# Side-Chain Changes between a Minibinder and a DUF2007 Domain-Containing Protein

The target is a DUF2007 domain-containing protein from Clostridia incertae sedis.

Target sequence: MLYCPRCSLLAEGTCPQCGGKVREPRENDPVLFARTDALHAAMLEPLLEEEQIPSSRGATVGAAFAMDGGMPMEEIRLYVPYGAYARALELLETIEGAPADEP

Starting binder, the first current lead: QPSPFDRRRSKRRRLEILRRVVRRRAALVREFKRARDREMLRRLRQIIRSHANFLERNADSPEERQILRELRDLLEQIQ

Here is the predicted structure of the unmutated complex.
Amino acid sequence: MLYCPRCSLLAEGTCPQCGGKVREPRENDPVLFARTDALHAAMLEPLLEEEQIPSSRGATVGAAFAMDGGMPMEEIRLYVPYGAYARALELLETIEGAPADEP
Amino acid sequence: QPSPFDRRRSKRRRLEILRRVVRRRAALVREFKRARDREMLRRLRQIIRSHANFLERNADSPEERQILRELRDLLEQIQ
């Protein structure tokens, strides 16, 4: 498991997003662990805080509008330190373990 | 010494996290009702209903059945 410092992604060979070189991940490297929406982020971020996992948001894709008409809702990217990545995924799985239409 | 007790602690921890998720959803219901944010209430209702449907099919413990009752109560509050 390697790390792309440009994209903050875990990779096996080259970065799947930018094709750039990767290196060994370090405990404090920010890693993208979730792409979600504002509502799920509002549920997840307090749980991360209670677990003492620092987290941060990436830039919002598109404008956040209260629009009727099918415009995509904002995507929120959440990052955690590599050392806490596995714990953050466990929390995400707990929230996502009850999906809208799937068991 | 974190040996065989880790699996029991991990399961209990997941149930504790799930109760915190329910409390957070309840707080969001109150917030969005107060703000009259109908779109966020609609989205939150869908998430709560999906979770309740999953527990209806899969709950096999008293803690999960209690969570199911709490989710049903939240759905009544949203209508």

All structures and binding outcomes below are computed, not measured, and should be read as predictions.

## Helix 2 and its neighbor V21

The first step makes two mutations in the binder, V21→I on helix 1 and I47→F on helix 2. Regarding the target, this variant is predicted to be as good a binder as the current lead, which stays unchanged. Neither the lead nor the variant has a reliably modelled pose, so no contact can be compared. Both mutations keep the side chains nonpolar, which may be why the pair is tolerated.

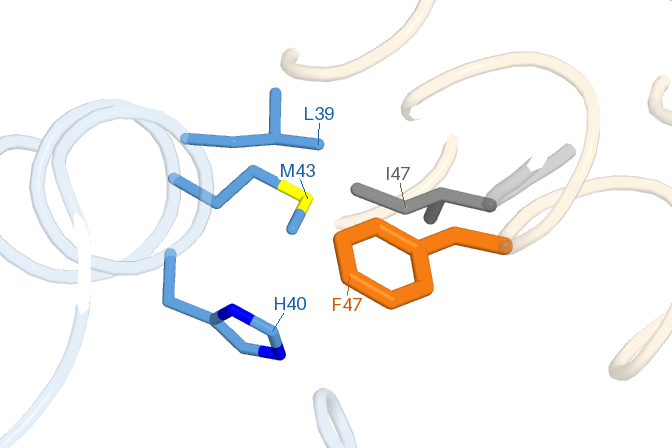
Close-up of I47→F in the binder, with the old side chain in gray, the new one in orange and target residues L39, H40 and M43 in blue. Throughout, dashed lines are the polar contacts of just the one model drawn; the text follows the consensus of the predictions, so the two can differ.

The next step makes one mutation, R57→M, further along helix 2. When it is introduced into the current lead, predicted binding holds steady, and the lead is again kept. A long, charged side chain becomes a nonpolar one of moderate length. The binding mode remains unsettled on both sides of the change, but the result suggests that the charge at position 57 matters little.

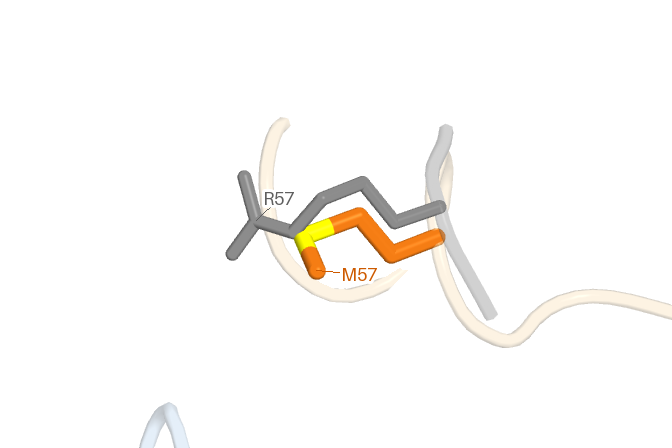
Close-up of R57→M, with the old binder laid onto the new pose and no target residue close enough to be drawn.

R43→A and I47→F, both on helix 2, come next. The pair is classed, by prediction, as affinity-reducing, and it is not carried forward. No trustworthy contacts exist before or after. I47→F costs nothing alongside V21→I, so suspicion leans toward R43→A, which removes a long, positively charged side chain. This step alone cannot separate the two.

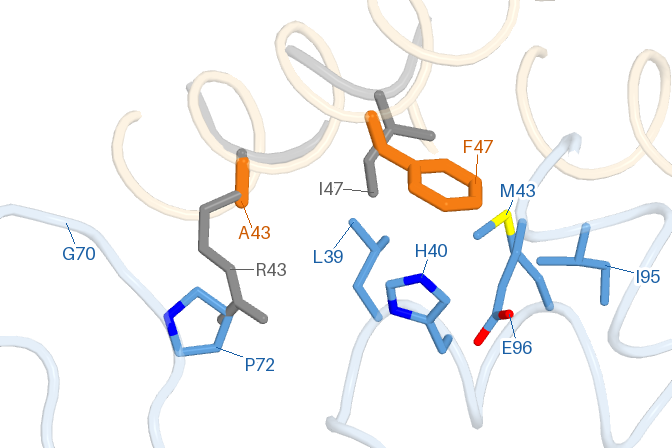
Close-up of I47→F and R43→A, with target residues L39, H40, M43, G70, P72, I95 and E96.

## The first turns of helix 1

This step combines S10→L and R14→E, near the start of helix 1. With both in place, the binder is expected to bind the target less readily, and the current lead stands. The model gives no dependable placement for either residue. R14→E turns a positive charge negative, and the target is rich in acidic residues, so repulsion is a plausible cause. The part played by S10→L is unresolved.

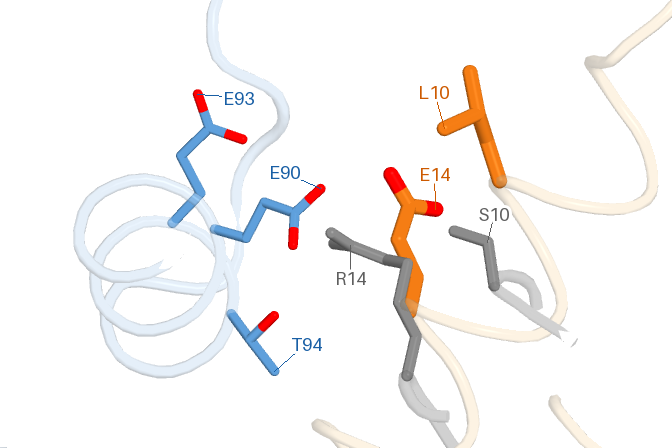
Close-up of R14→E and S10→L, with target residues E90, E93 and T94.

Position 14 changes again in the next step, R14→N, together with R57→V on helix 2. The variant is dropped, as it is modelled to bind worse than the current lead. Contacts are again undefined. Asparagine is shorter than arginine and uncharged, so a lost attraction to the acidic target may contribute. R57→M is tolerated by itself, which makes R14→N the likelier culprit, though valine at position 57 is not tested alone.

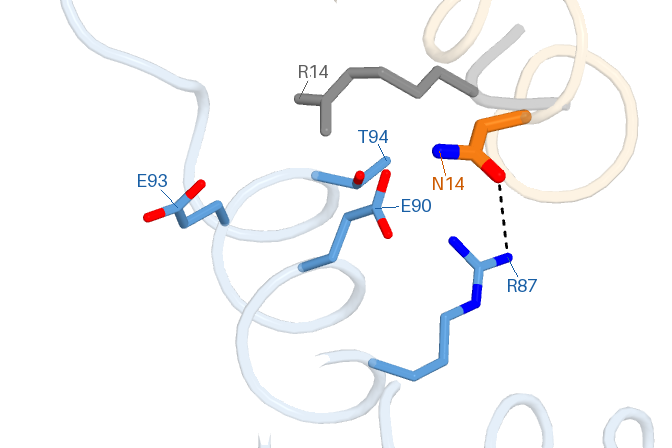
Close-up of R14→N, with target residues R87, E90, E93 and T94.

## Arginines 43 and 13

Here R43→A stands alone. Regarding the target, the variant is predicted to be a worse binder than the current lead, which remains in place. This shows that the mutation is costly without I47→F beside it. The contacts cannot say why, since neither pose is reliable; loss of positive charge is one possible reason.

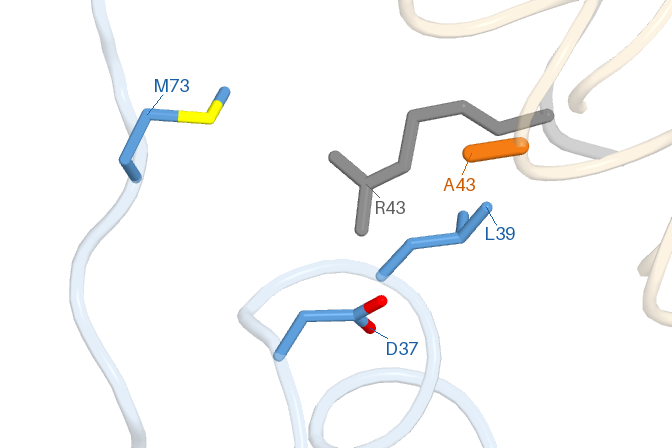
Close-up of R43→A, with target residues D37, L39 and M73.

R13→Q, on helix 1, is the next single mutation. When it is introduced into the current lead, predicted binding declines, and the mutation is discarded. Glutamine is polar but carries no charge. Although no firm contacts are available for either version, weaker attraction to acidic residues on the target would fit the result.

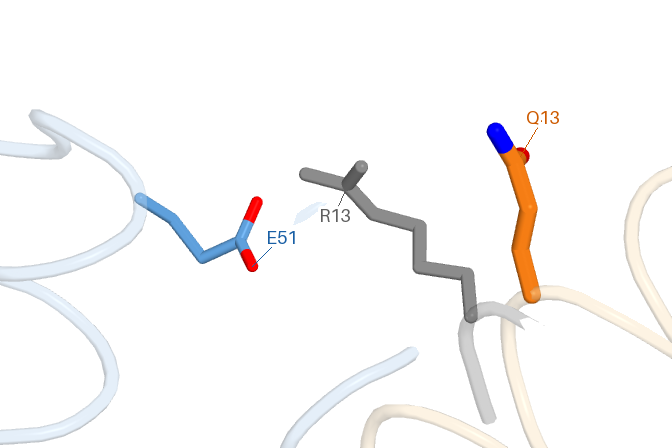
Close-up of R13→Q, with target residue E51.

## The middle of helix 2

The next step pairs I47→L with R57→Q. The pair is classed, by prediction, as affinity-neutral, so the current lead does not change. The lead still lacks a dependable pose, but in the variant L47 lies against L39 and H40 of the target, while Q57 makes no lasting contact. Leucine is as nonpolar as isoleucine and similar in size, which may explain why the swap is tolerated.

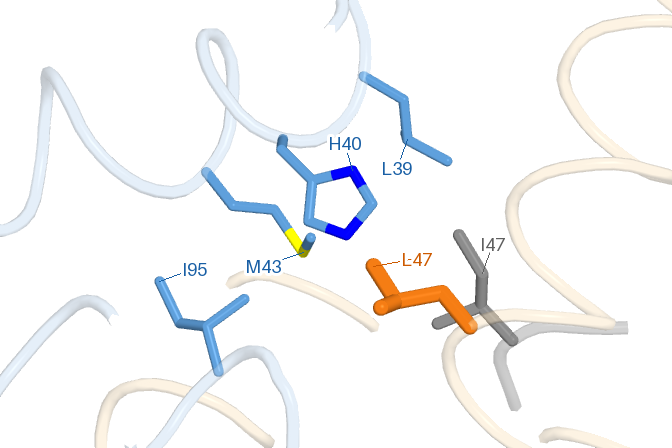
Close-up of I47→L, with target residues L39, H40, M43 and I95.

I47→L returns in the following step, now with R20→H on helix 1. With these two mutations, the binder is expected to bind the target less readily, and neither is retained. The models settle no contacts. Since I47→L is tolerated beside R57→Q, R20→H draws more suspicion: histidine is shorter than arginine and mostly uncharged at neutral pH. The pairing leaves some doubt.

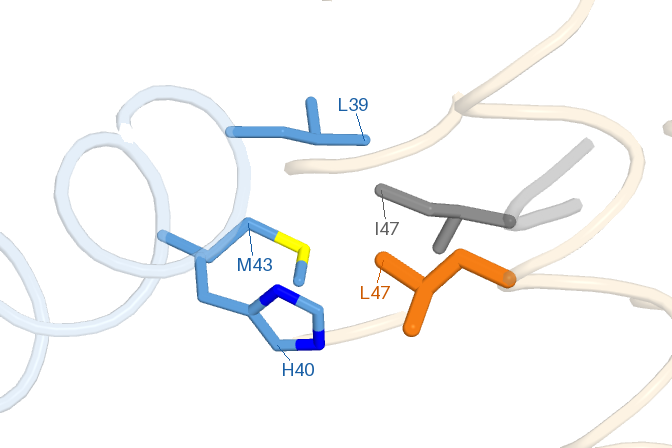
Close-up of I47→L, with target residues L39, H40 and M43.

L44→A and R57→A, both on helix 2, form the next pair. The variant is set aside, as it is modelled to bind worse than the current lead. There is no secure view of either residue at the interface. L44→A strips away much of a nonpolar side chain, a plausible source of the loss, but R57→A is not isolated.

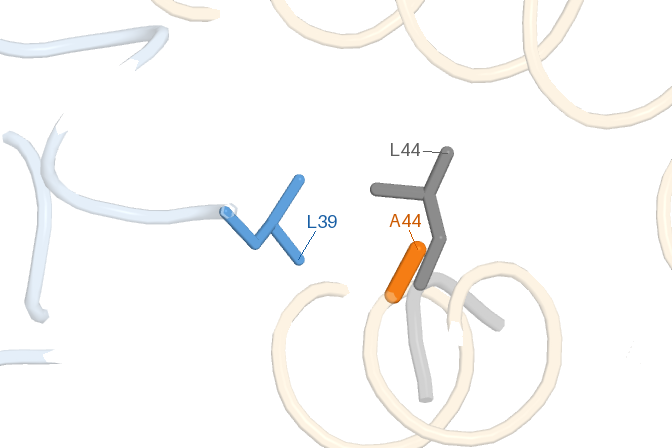
Close-up of L44→A, with target residue L39.

The next step joins L18→N on helix 1 to S50→W on helix 2. Regarding the target, this variant is predicted to be a worse binder than the current lead, which is retained. One mutation puts a polar group where a nonpolar one was, and the other puts a very large side chain where a small one was. Either could do harm, and without a firm pose the contacts do not decide between them.

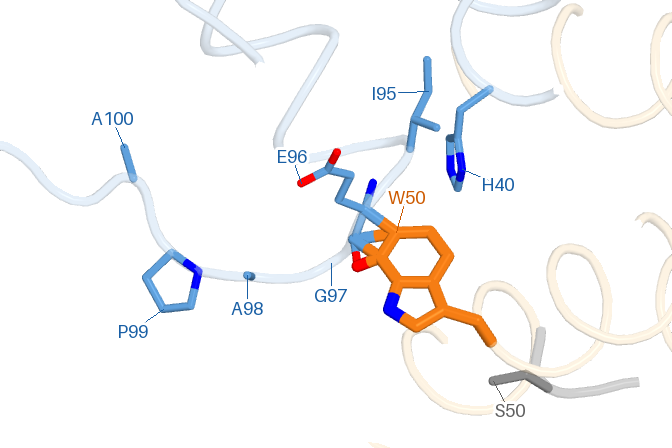
Close-up of S50→W, with target residues H40, I95, E96, G97, A98, P99 and A100.

## Helix 1 from I17 to R24

I17→F is a single mutation on helix 1. When it is introduced into the current lead, predicted binding declines, so I17 stays. Both side chains are nonpolar, which suggests that the larger, flat ring fits less well than isoleucine. No reliable contacts are available to test this idea.

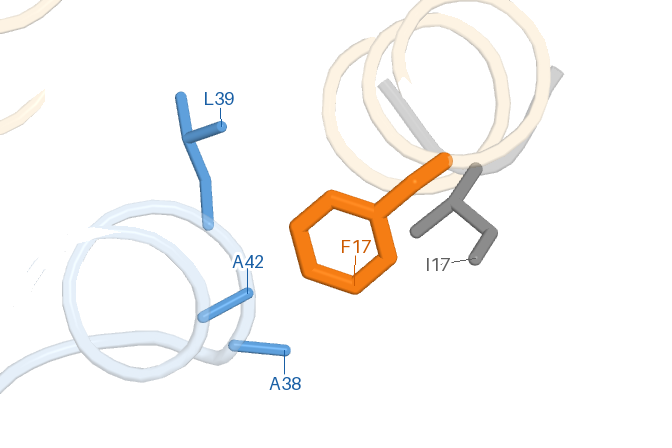
Close-up of I17→F, with the old binder laid onto the new pose and target residues A38, L39 and A42.

S10→A and R24→Q, both on helix 1, are made together. The pair is classed, by prediction, as affinity-enhancing, and the variant becomes the current lead. Its pose is now well enough defined to read. Q24 hydrogen-bonds to the backbone of the target's M43 and also rests against that residue, whereas A10 has no stable contact. An uncharged polar side chain may suit this spot better than arginine, but the two mutations are never tested separately.

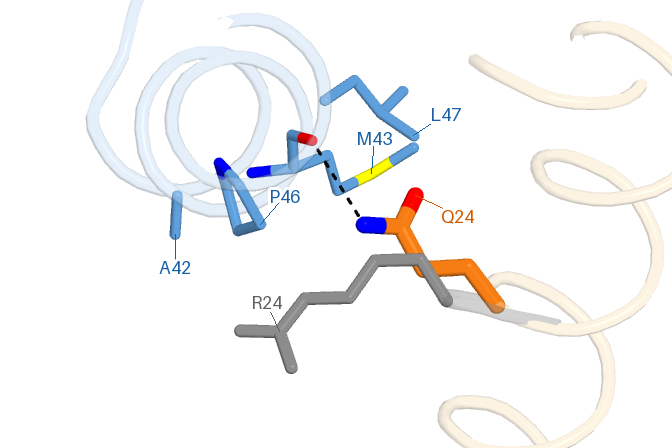
Close-up of R24→Q, with target residues A42, M43, P46 and L47.

## Positions 47 and 48

I47→F and I48→V are now made in the new lead. With them, the binder is expected to bind the target less readily, and the lead is unchanged. Before the step, I47 sits against L39, H40 and M43 of the target, while I48 has no steady contact. Afterward the pose is no longer dependable. The altered side-chain shapes may disturb a close fit, but I47→F is tolerated in the earlier lead beside V21→I, so the blame cannot be assigned.

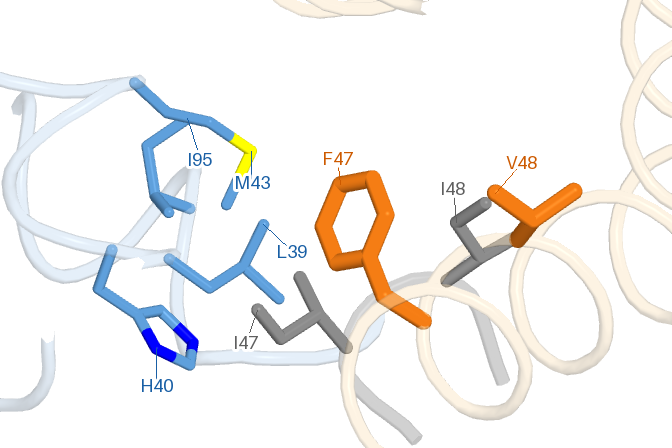
Close-up of I47→F and I48→V, with target residues L39, H40, M43 and I95.

## The surface around M43 and I95

The next mutation is R25→M on helix 1. The variant is kept, as it is modelled to bind the target far better, and it becomes the current lead. R25 only grazes M43 and I95 of the target, whereas M25 lies firmly against M43. The binder also shifts: I17 gains contact with E90, and R20 packs against L47 and hydrogen-bonds to its backbone. In exchange, R14 loses T94, L28 loses M43, and Q24 loses its hydrogen bond to the backbone of M43. A nonpolar side chain probably suits M43 better than a charged one, although the shift may account for part of the gain.

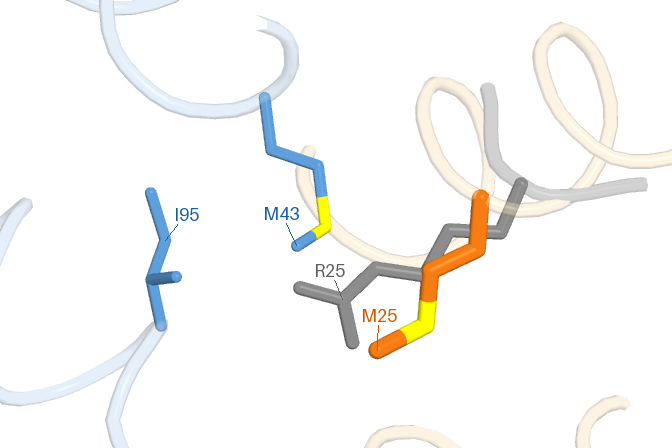
Close-up of R25→M, with target residues M43 and I95.

V21→W, also on helix 1, follows. Regarding the target, this variant is predicted to be a far worse binder than the current lead, which is retained. V21 touches I95; W21 reaches M43 and L47 as well. Yet R20 loses both its packing and its hydrogen bond at L47, and L28 loses A42. The bulk of tryptophan probably displaces these neighbors, so its own added contacts do not make up for the loss.

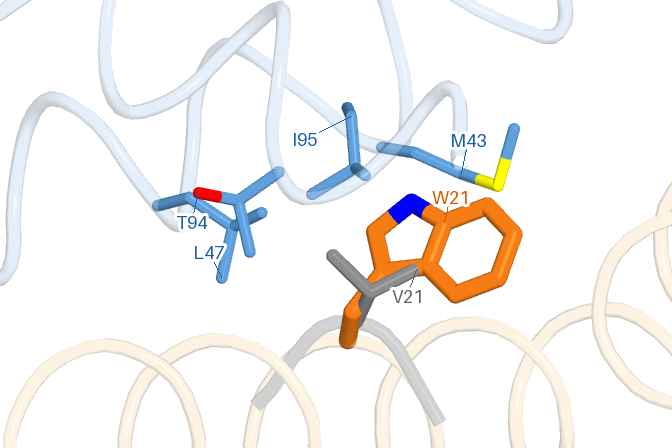
Close-up of V21→W, with target residues M43, L47, T94 and I95.

## The complete interface

The overall best design carries S10→A, R24→Q and R25→M, and is predicted to bind far better than the starting binder.

Final binder: QPSPFDRRRAKRRRLEILRRVVRQMAALVREFKRARDREMLRRLRQIIRSHANFLERNADSPEERQILRELRDLLEQIQ

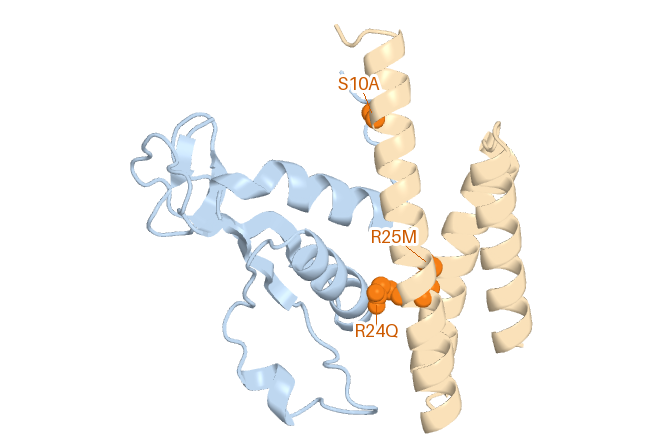
The whole final complex, with the target in pale blue, the binder in pale orange and the side chains that differ from the start as orange spheres.

## What this target wants from a binder

The predictions favor a nonpolar strip on the binder, flanked by positive charge. In the final model, V21, M25, L28, F32, L44 and I47 cover a target surface that includes L39, A42, M43 and I95. Methionine at position 25 has the clearest support. Position 21 favors a modest aliphatic side chain, since tryptophan is costly there. Position 17 favors isoleucine over phenylalanine. Position 47 accepts leucine in one pair, while phenylalanine gives mixed results. Shortening L44 or making L18 polar is best avoided, though both were tested only in pairs.

Positive charge appears most useful facing the target's acidic residues. R13 forms salt bridges with E51 and E90, and R20 with E50 and E51. Losing R13 is predicted to weaken binding; the case for R20 is less certain because R20→H came with another mutation. R43 is also worth keeping, although the final model shows no contact that explains why. Both replacements of R14 accompany weaker predicted binding, again only in pairs.

Arginine is not favored everywhere. Beside M43, the predictions prefer methionine at position 25 and, with the doubt left by S10→A, glutamine at position 24. Position 57 looks permissive, at least toward methionine.